Designing a minibinder against the terminase small subunit

The target is the terminase small subunit.

Target sequence: MTAPEQMPRVIHLRPRASSGEGTPNEPNAVFTEPPEPLDWLSEIATEHWRREAALRELRPSDLPEFAAYCETLAEFQESSDMIKDVGLVVPDPETGLPTANPLTMIRDRADRKIAFWANRFRGR

Starting binder: NPMIEAMTLREVKKTFREYLKTFSRVQELIASGGDEDEIRRLSAIAIEKFSILVAYLKWKAAL

Predicted structure:
Amino acid sequence: MTAPEQMPRVIHLRPRASSGEGTPNEPNAVFTEPPEPLDWLSEIATEHWRREAALRELRPSDLPEFAAYCETLAEFQESSDMIKDVGLVVPDPETGLPTANPLTMIRDRADRKIAFWANRFRGR
Amino acid sequence: NPMIEAMTLREVKKTFREYLKTFSRVQELIASGGDEDEIRRLSAIAIEKFSILVAYLKWKAAL
């Protein structure tokens, strides 16, 4: 699975019965400061989170998808770095002939996911 | 769930580098007229590592 085993659910910010205060009619208000990275993110994804969250207006309901976006950015970065070091073409060990670097499968998948998530976060 | 154990991207990078190093060693031995038994053995190792990588990456890309 490319996402966490369980997708985080949207957290309603309506007051809990025990609290009774706060902003009862804004359960999904935009964070006034960039939210902290979720603690299960990789180091590279955490770096992406800090940079990307500072550029956008995020709501609590955005965080599961935003975490997935940051993980995908990390995957794209790491696969792209490896491809840059090795090349788009590598030798096939059976024939010695050039063949596509298999890491391109992961990078291309990550690129499609990034395009999907970028649409959701565009101009925010 | 596939029989392929989940690999971290770091483990994928390490395996890829090992494959390339092994393949380069095979090419060096061929060029220098090295031991044919060692060439055959290292070639089999390179093929196995590449096959594992392709299988894992195809599986992961399908998720």

However plausible they look, the structures and binding effects described here are computed predictions, not measurements.

Candidate 1. Is A61G bad news for predicted binding? Result: Yes, it is predicted to bind worse, and the starting design remains the current lead. Neither version settles convincingly on the target, so contacts cannot explain the difference. Binder position 61 lies in helix 3, and glycine's flexibility may make that helix less stable.

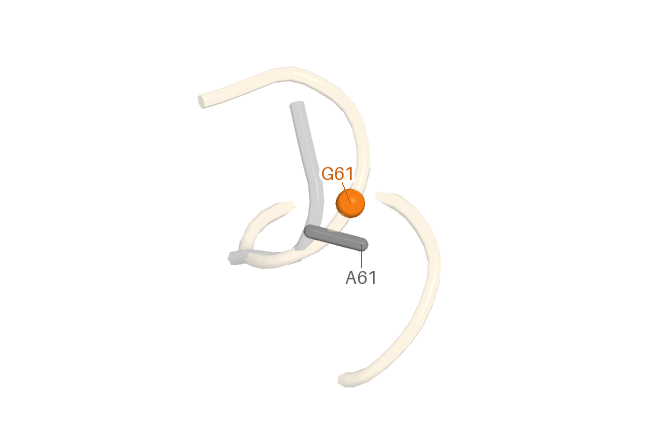
A61G, with the old binder laid onto the new pose and no target residue near enough to draw; close-ups show the old side chain in gray, the new one in orange and target residues in blue. Only one of the repeated predictions is pictured each time, with dashes for its possible hydrogen bonds; some don't hold up in repeat predictions, and the text doesn't count them.

Candidate 2. Does L63D do anything to binding at all? Result: Not really; the prediction is neutral, and the substitution is not kept. It trades a greasy side chain for an acidic one in the binder's terminal loop, but the binder still has no reliable placement on the target.

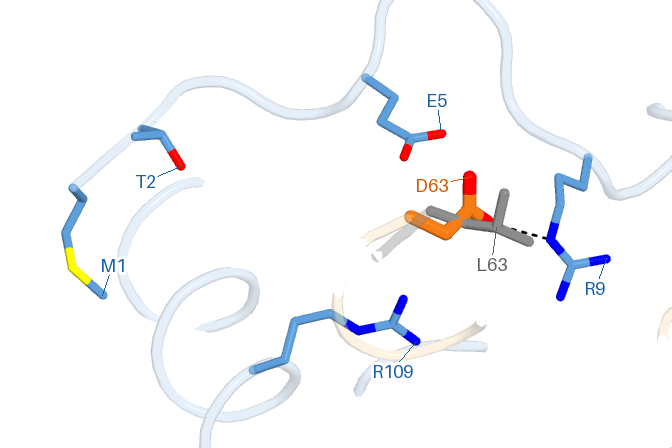
L63D, with target residues Met1, Thr2, Glu5, Arg9 and Arg109.

Candidate 3. Is the K13I variant predicted to be the better binder here? Result: Yes, predicted far better, and it becomes the current lead. The binder now takes up a well-defined position, with Ile13 on its helix 2 resting against the target's Glu78, Met82 and Leu103. Despite the glutamate, this patch is largely nonpolar, and it probably suits isoleucine better than a lysine whose charge would be costly to bury.

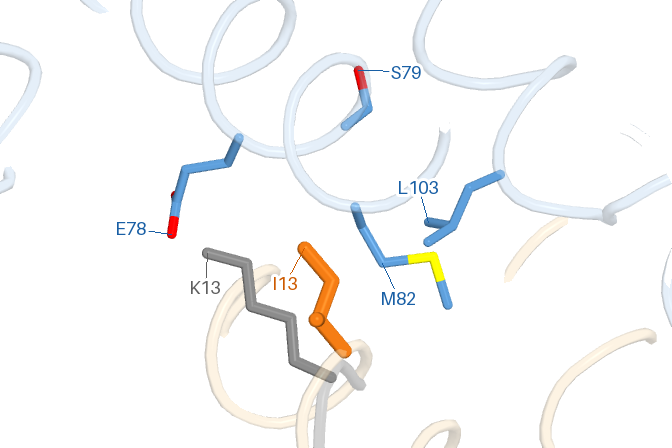
K13I, with target residues Glu78, Ser79, Met82 and Leu103.

Candidate 4. Does the F16H variant gain or lose affinity for the target? Result: It loses a great deal of predicted affinity and is dropped. In the current lead, Phe16 on helix 2 nestles among the target's Met82, Val90, Pro102 and Leu103. With histidine there, the binder can no longer be placed reliably. A polar ring is likely a poor match for such hydrophobic surroundings.

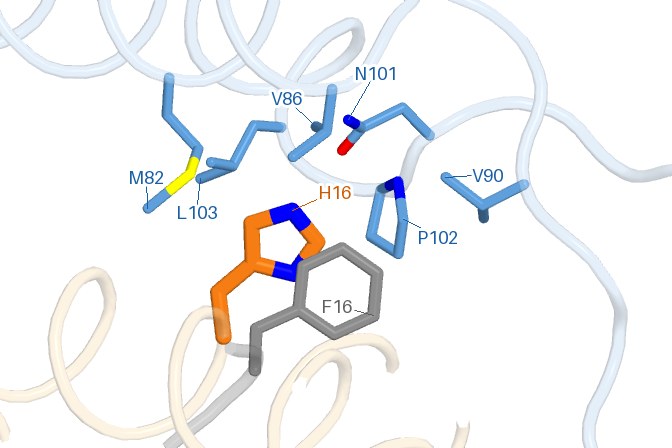
F16H, with target residues Met82, Val86, Val90, Asn101, Pro102 and Leu103.

Candidate 5. What does I47K do to the binder's affinity for the target? Result: It raises the predicted affinity and is carried forward. Ile47, on binder helix 3, lies against the target's loop residues Pro93 and Glu94. Lysine keeps that packing and adds a salt bridge to Glu94. The charge pair may help, though the interface also shifts elsewhere: binder Phe50 reaches target Pro102, while binder Phe23 leaves target Pro93.

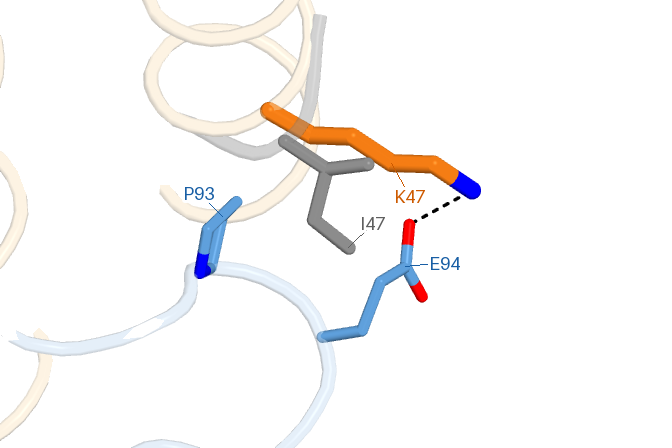
I47K, with target residues Pro93 and Glu94.

Candidate 6. Is the L57F variant a gain or a loss for binding? Result: A large predicted loss, so the current lead stands. Leu57, on binder helix 3, meets Pro102, Leu103 and Ile106 on a target helix. With phenylalanine, no convincing bound arrangement emerges. Both side chains are hydrophobic, which suggests that the ring is too bulky for the space between the helices.

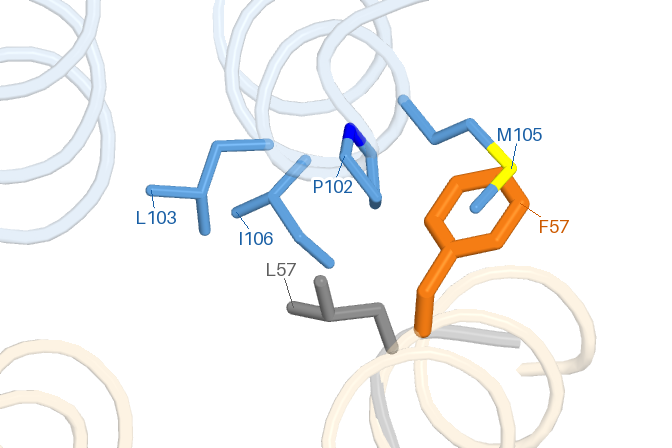
L57F, with the variant laid onto the earlier design's pose beside target residues Pro102, Leu103, Met105 and Ile106.

Candidate 7. Is R17K bad news for binding? Result: Yes, binding is predicted to weaken, and arginine stays. Arg17, on binder helix 2, forms a salt bridge with target Asp85, whereas lysine only grazes Asp85 and Met82. Binder Leu9 gains contact with target Ile106, but binder Phe50 loses target Pro102, and a backbone hydrogen bond between binder Lys60 and target Arg109 disappears. The charge is unchanged, so arginine's longer reach and forked tip probably matter here.

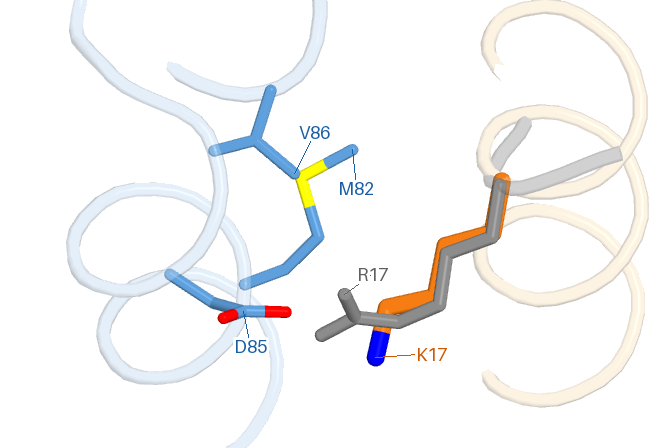
R17K, with target residues Met82, Asp85 and Val86.

Candidate 8. Does F16I do anything to binding at all? Result: Not really; it is predicted to be neutral and is not adopted. Isoleucine keeps the target's Met82 and Leu103 but gives up Val90, Asn101 and Pro102. Meanwhile, binder Phe50 picks up target Val90 and Thr99, and binder Phe23 regains target Pro93, although the salt bridge from binder Lys60 to target Glu75 is lost. A smaller hydrophobic residue seems acceptable, perhaps because its neighbours compensate.

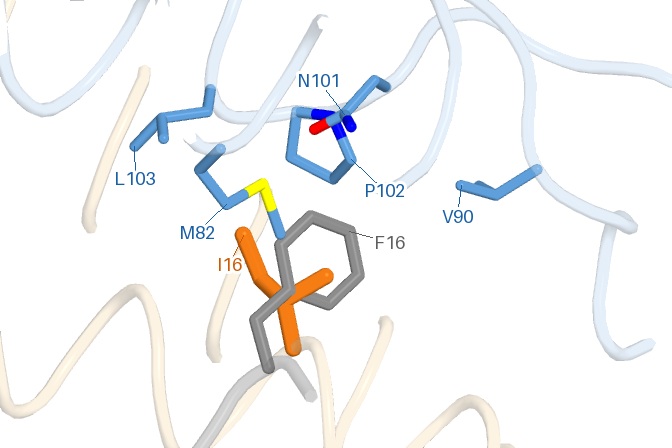
F16I, with target residues Met82, Val90, Asn101, Pro102 and Leu103.

Candidate 9. Is the Y19W variant predicted to be the better binder here? Result: No, predicted far worse, and it is set aside. Tyr19, on binder helix 2, hydrogen bonds to the backbone of target Pro91 and leans on Pro93. The tryptophan variant has no dependable position on the target. Its larger double ring may simply not fit beside this stretch of target chain.

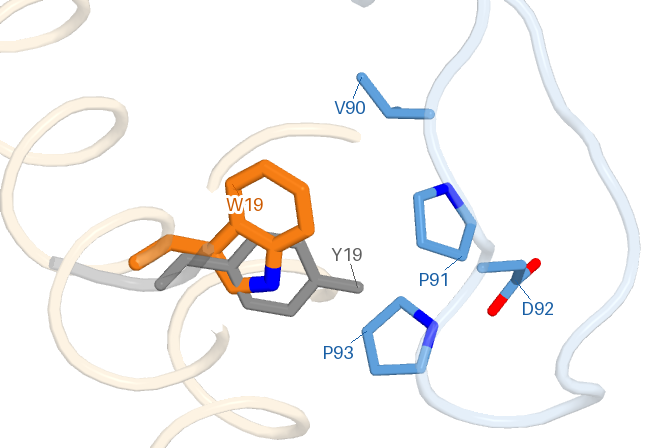
Y19W, with target residues Val90, Pro91, Asp92 and Pro93.

Candidate 10. Does the L63Q variant gain or lose affinity for the target? Result: It gains predicted affinity and becomes the current lead. At the binder's tail, leucine and glutamine alike only brush target Arg109, so local contacts do not explain the gain. New packing does appear elsewhere, between binder Leu9 and target Ile106 and between binder Leu53 and target Pro102, so the effect may be indirect.

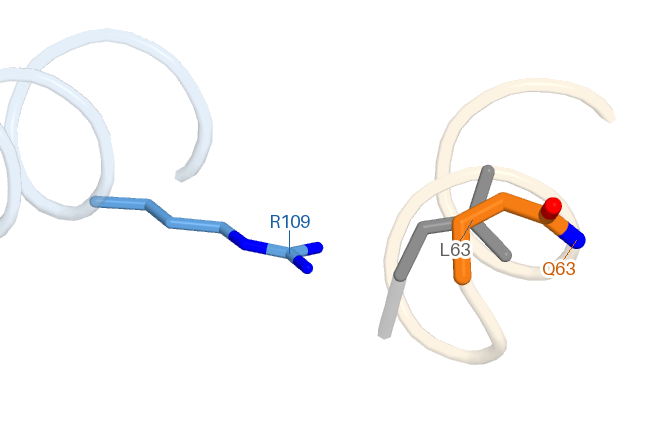
L63Q, with target residue Arg109.

Candidate 11. What does L57A do to the binder's affinity for the target? Result: It raises the computed affinity and is kept. Alanine retains leucine's contacts with target Pro102 and Ile106 and adds Met105. Binder Val54 takes over from Leu53 against target Pro102, binder Lys58 meets target Met105, and binder Phe23 reaches target Pro93. A small side chain probably lets helix 3 sit more snugly, which would also explain why phenylalanine fares so poorly here.

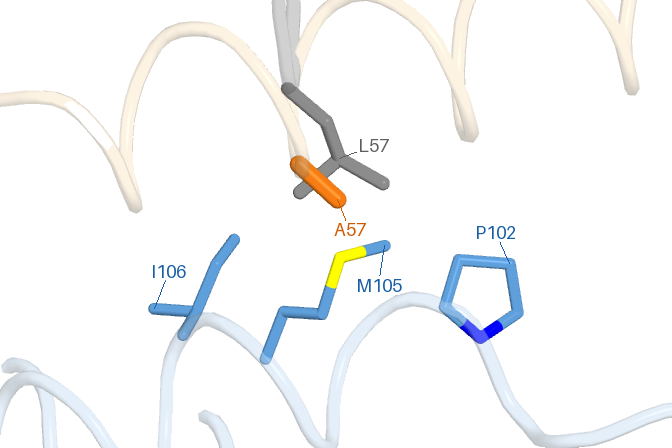
L57A, with target residues Pro102, Met105 and Ile106.

Candidate 12. Is the F16L variant a gain or a loss for binding? Result: Neither; the prediction is a wash, and Phe16 stays. Leucine holds on to target Met82 and Leu103, exchanging Val90, Asn101 and Pro102 for Val86. The binder's Val12, Leu20 and Phe50 gain packing, while its Ile13 and Ala57 lose some. As with isoleucine, the interface appears to adjust around a different nonpolar shape.

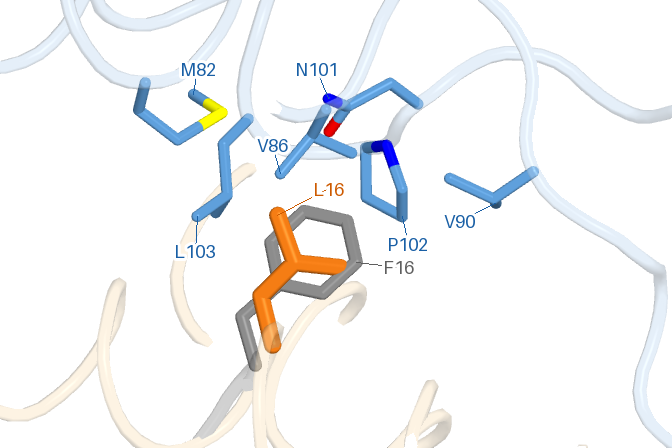
F16L, with target residues Met82, Val86, Val90, Asn101, Pro102 and Leu103.

Candidate 13. Is K47I bad news for binding? Result: No, it is predicted to be neither good nor bad, and the current lead keeps Lys47. Restoring isoleucine removes the salt bridge to target Glu94 but preserves packing against it and Pro93. The binder's Tyr19 and Phe50 gain contacts, while its Ile13 and Phe23 lose some. Lysine's advantage in candidate 5 therefore seems to depend on the rest of the binder, which now includes L63Q and L57A.

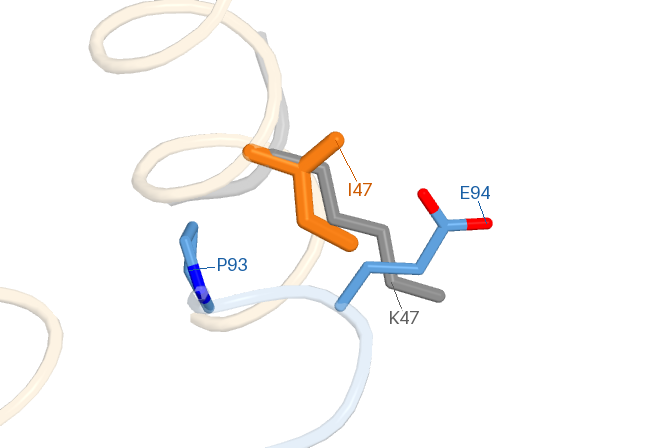
K47I, with target residues Pro93 and Glu94.

Candidate 14. Does F23Y do anything to binding at all? Result: Not really; modelled binding is about the same, so the current lead holds. Phe23, on binder helix 2, covers target Pro91, Pro93 and Gly96. Tyrosine keeps the prolines but not Gly96, and binder Val54 slips away from target Pro102. The added hydroxyl makes no hydrogen bond to the target and seems to offer little.

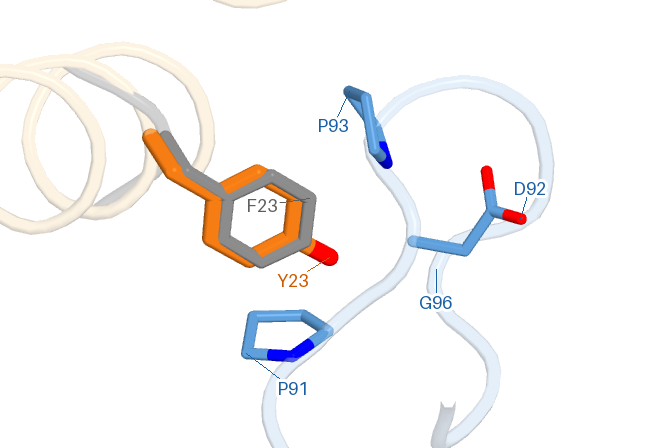
F23Y, with target residues Pro91, Asp92, Pro93 and Gly96.

Candidate 15. Is the F23R variant predicted to be the better binder here? Result: No, predicted comparable, and it is not carried forward. Arginine still lies against target Pro91, but replaces the ring's packing against Pro93 and Gly96 with a hydrogen bond to the Pro93 backbone. That polar contact may offset the lost packing, so an aromatic ring appears optional here.

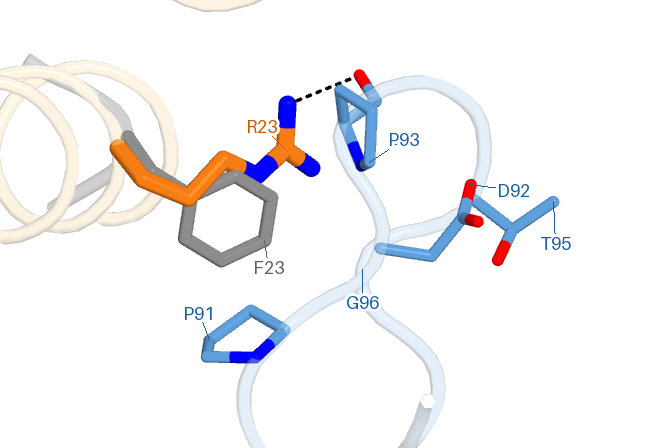
F23R, with target residues Pro91, Asp92, Pro93, Thr95 and Gly96.

Candidate 16. Does the R10H variant gain or lose affinity for the target? Result: Neither; predicted affinity is essentially unchanged, and Arg10 stays. This arginine, on binder helix 2, forms a salt bridge with target Glu78, which histidine hardly reaches. The pair seems to contribute little, as can happen when water competes well for both charges.

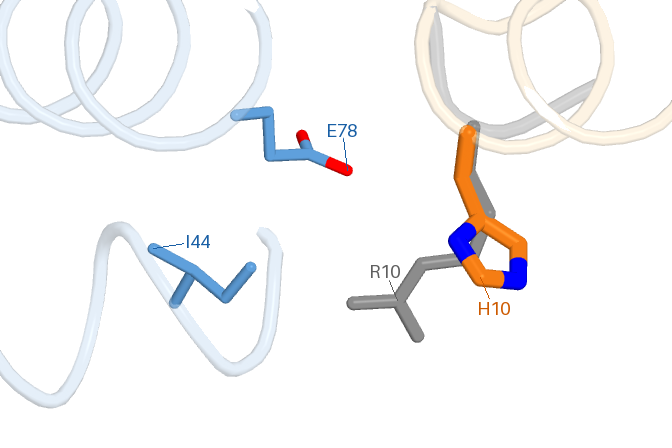
R10H, with target residues Ile44 and Glu78.

Candidate 17. What does Y19L do to the binder's affinity for the target? Result: Nothing meaningful; predicted affinity holds steady, and Tyr19 is retained. Leucine loses the hydrogen bond to target Pro91 and only skims Pro93. However, binder Leu20, Ala46 and Leu53 now meet target Pro91, Pro93 and Pro102, respectively. Binder Lys47 loses its salt bridge, and binder Ala57 parts from target Met105. Since the hydrogen bond looks dispensable, bulk is the likelier problem with tryptophan here.

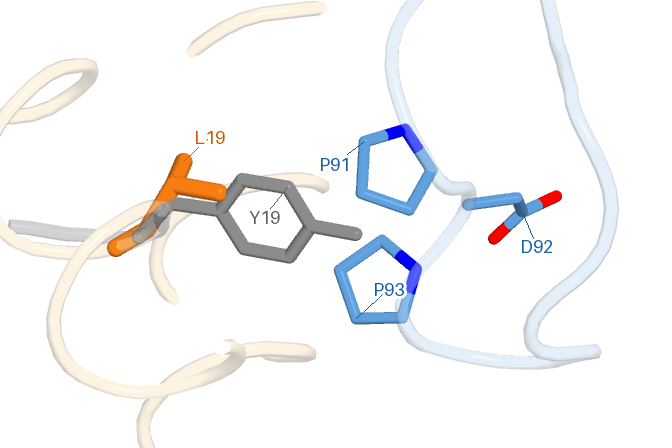
Y19L, with target residues Pro91, Asp92 and Pro93.

Candidate 18. Is the F50V variant a gain or a loss for binding? Result: A large predicted loss, and it is discarded. Phe50, on binder helix 3, spans the target's Val90, Pro93 and Pro102, whereas valine reaches only Pro93. The ring probably fills a hydrophobic space between the target's strand, loop and helix that valine is too short to occupy.

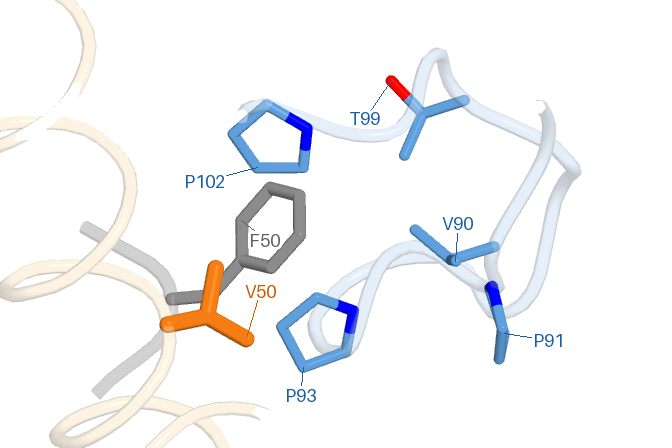
F50V, with target residues Val90, Pro91, Pro93, Thr99 and Pro102.

Candidate 19. Is F16V bad news for binding? Result: No, the prediction is neither better nor worse, and the current lead is unchanged. Of the ring's target partners, valine keeps only Met82 and Leu103. The binder's Leu20, Phe50 and Leu53 gain packing as its Ile13, Val54 and Ala57 lose some. Valine, leucine and isoleucine are all tolerated where histidine is not, suggesting that nonpolar character matters more than size at position 16.

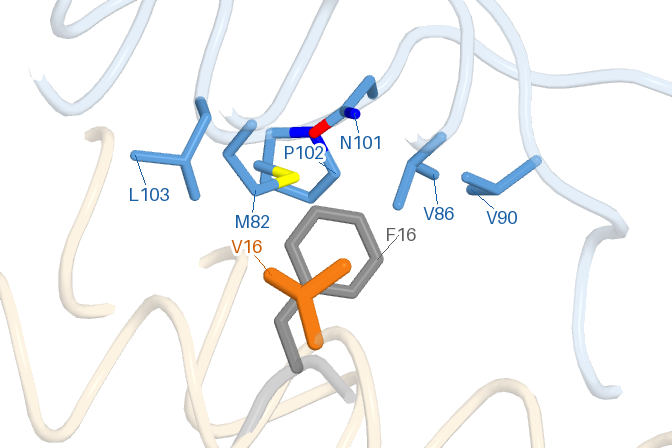
F16V, with target residues Met82, Val86, Val90, Asn101, Pro102 and Leu103.

The best design overall is candidate 11, which carries K13I, I47K, L57A and L63Q. It has a confidently modelled interface and is predicted to bind far better than the starting design.

Final binder: NPMIEAMTLREVIKTFREYLKTFSRVQELIASGGDEDEIRRLSAIAKEKFSILVAYAKWKAAQ

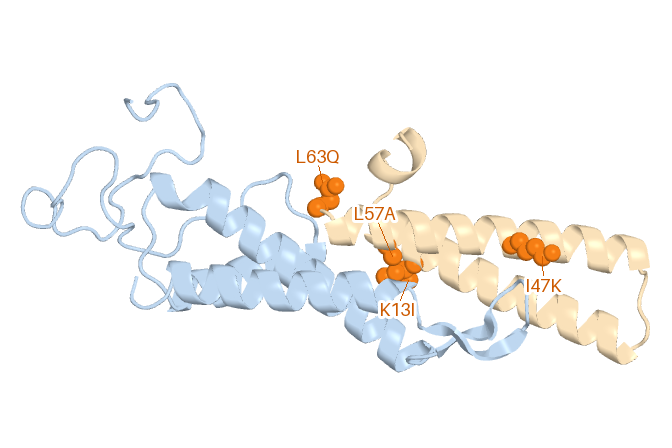
The whole final complex, with the target in pale blue, the binder in pale orange and the side chains that differ from the start as orange spheres.

So what does this target want from a binder? The predictions favor a hydrophobic face, built from binder helices 2 and 3, that covers the target's Met82, Val90, Pro93, Pro102, Leu103 and Ile106. On the binder, they favor isoleucine at position 13, a nonpolar residue at 16, a large ring such as phenylalanine at 50 and a small residue such as alanine at 57.

Among the binder's polar residues, Arg17 facing target Asp85 is preferred over lysine. Lys47 beside target Glu94 helps in one setting and is neutral in another, while Gln63 is favored for reasons its own contacts do not reveal. Binder positions 10 and 23 tolerate the alternatives tried, and position 19 accepts tyrosine or leucine.

The predictions argue most strongly against lysine at binder position 13, histidine at 16, extra bulk at 19 or 57, and a short side chain at 50. Glycine at 61 is also disfavored, although that comparison involves designs with no reliable placement on the target.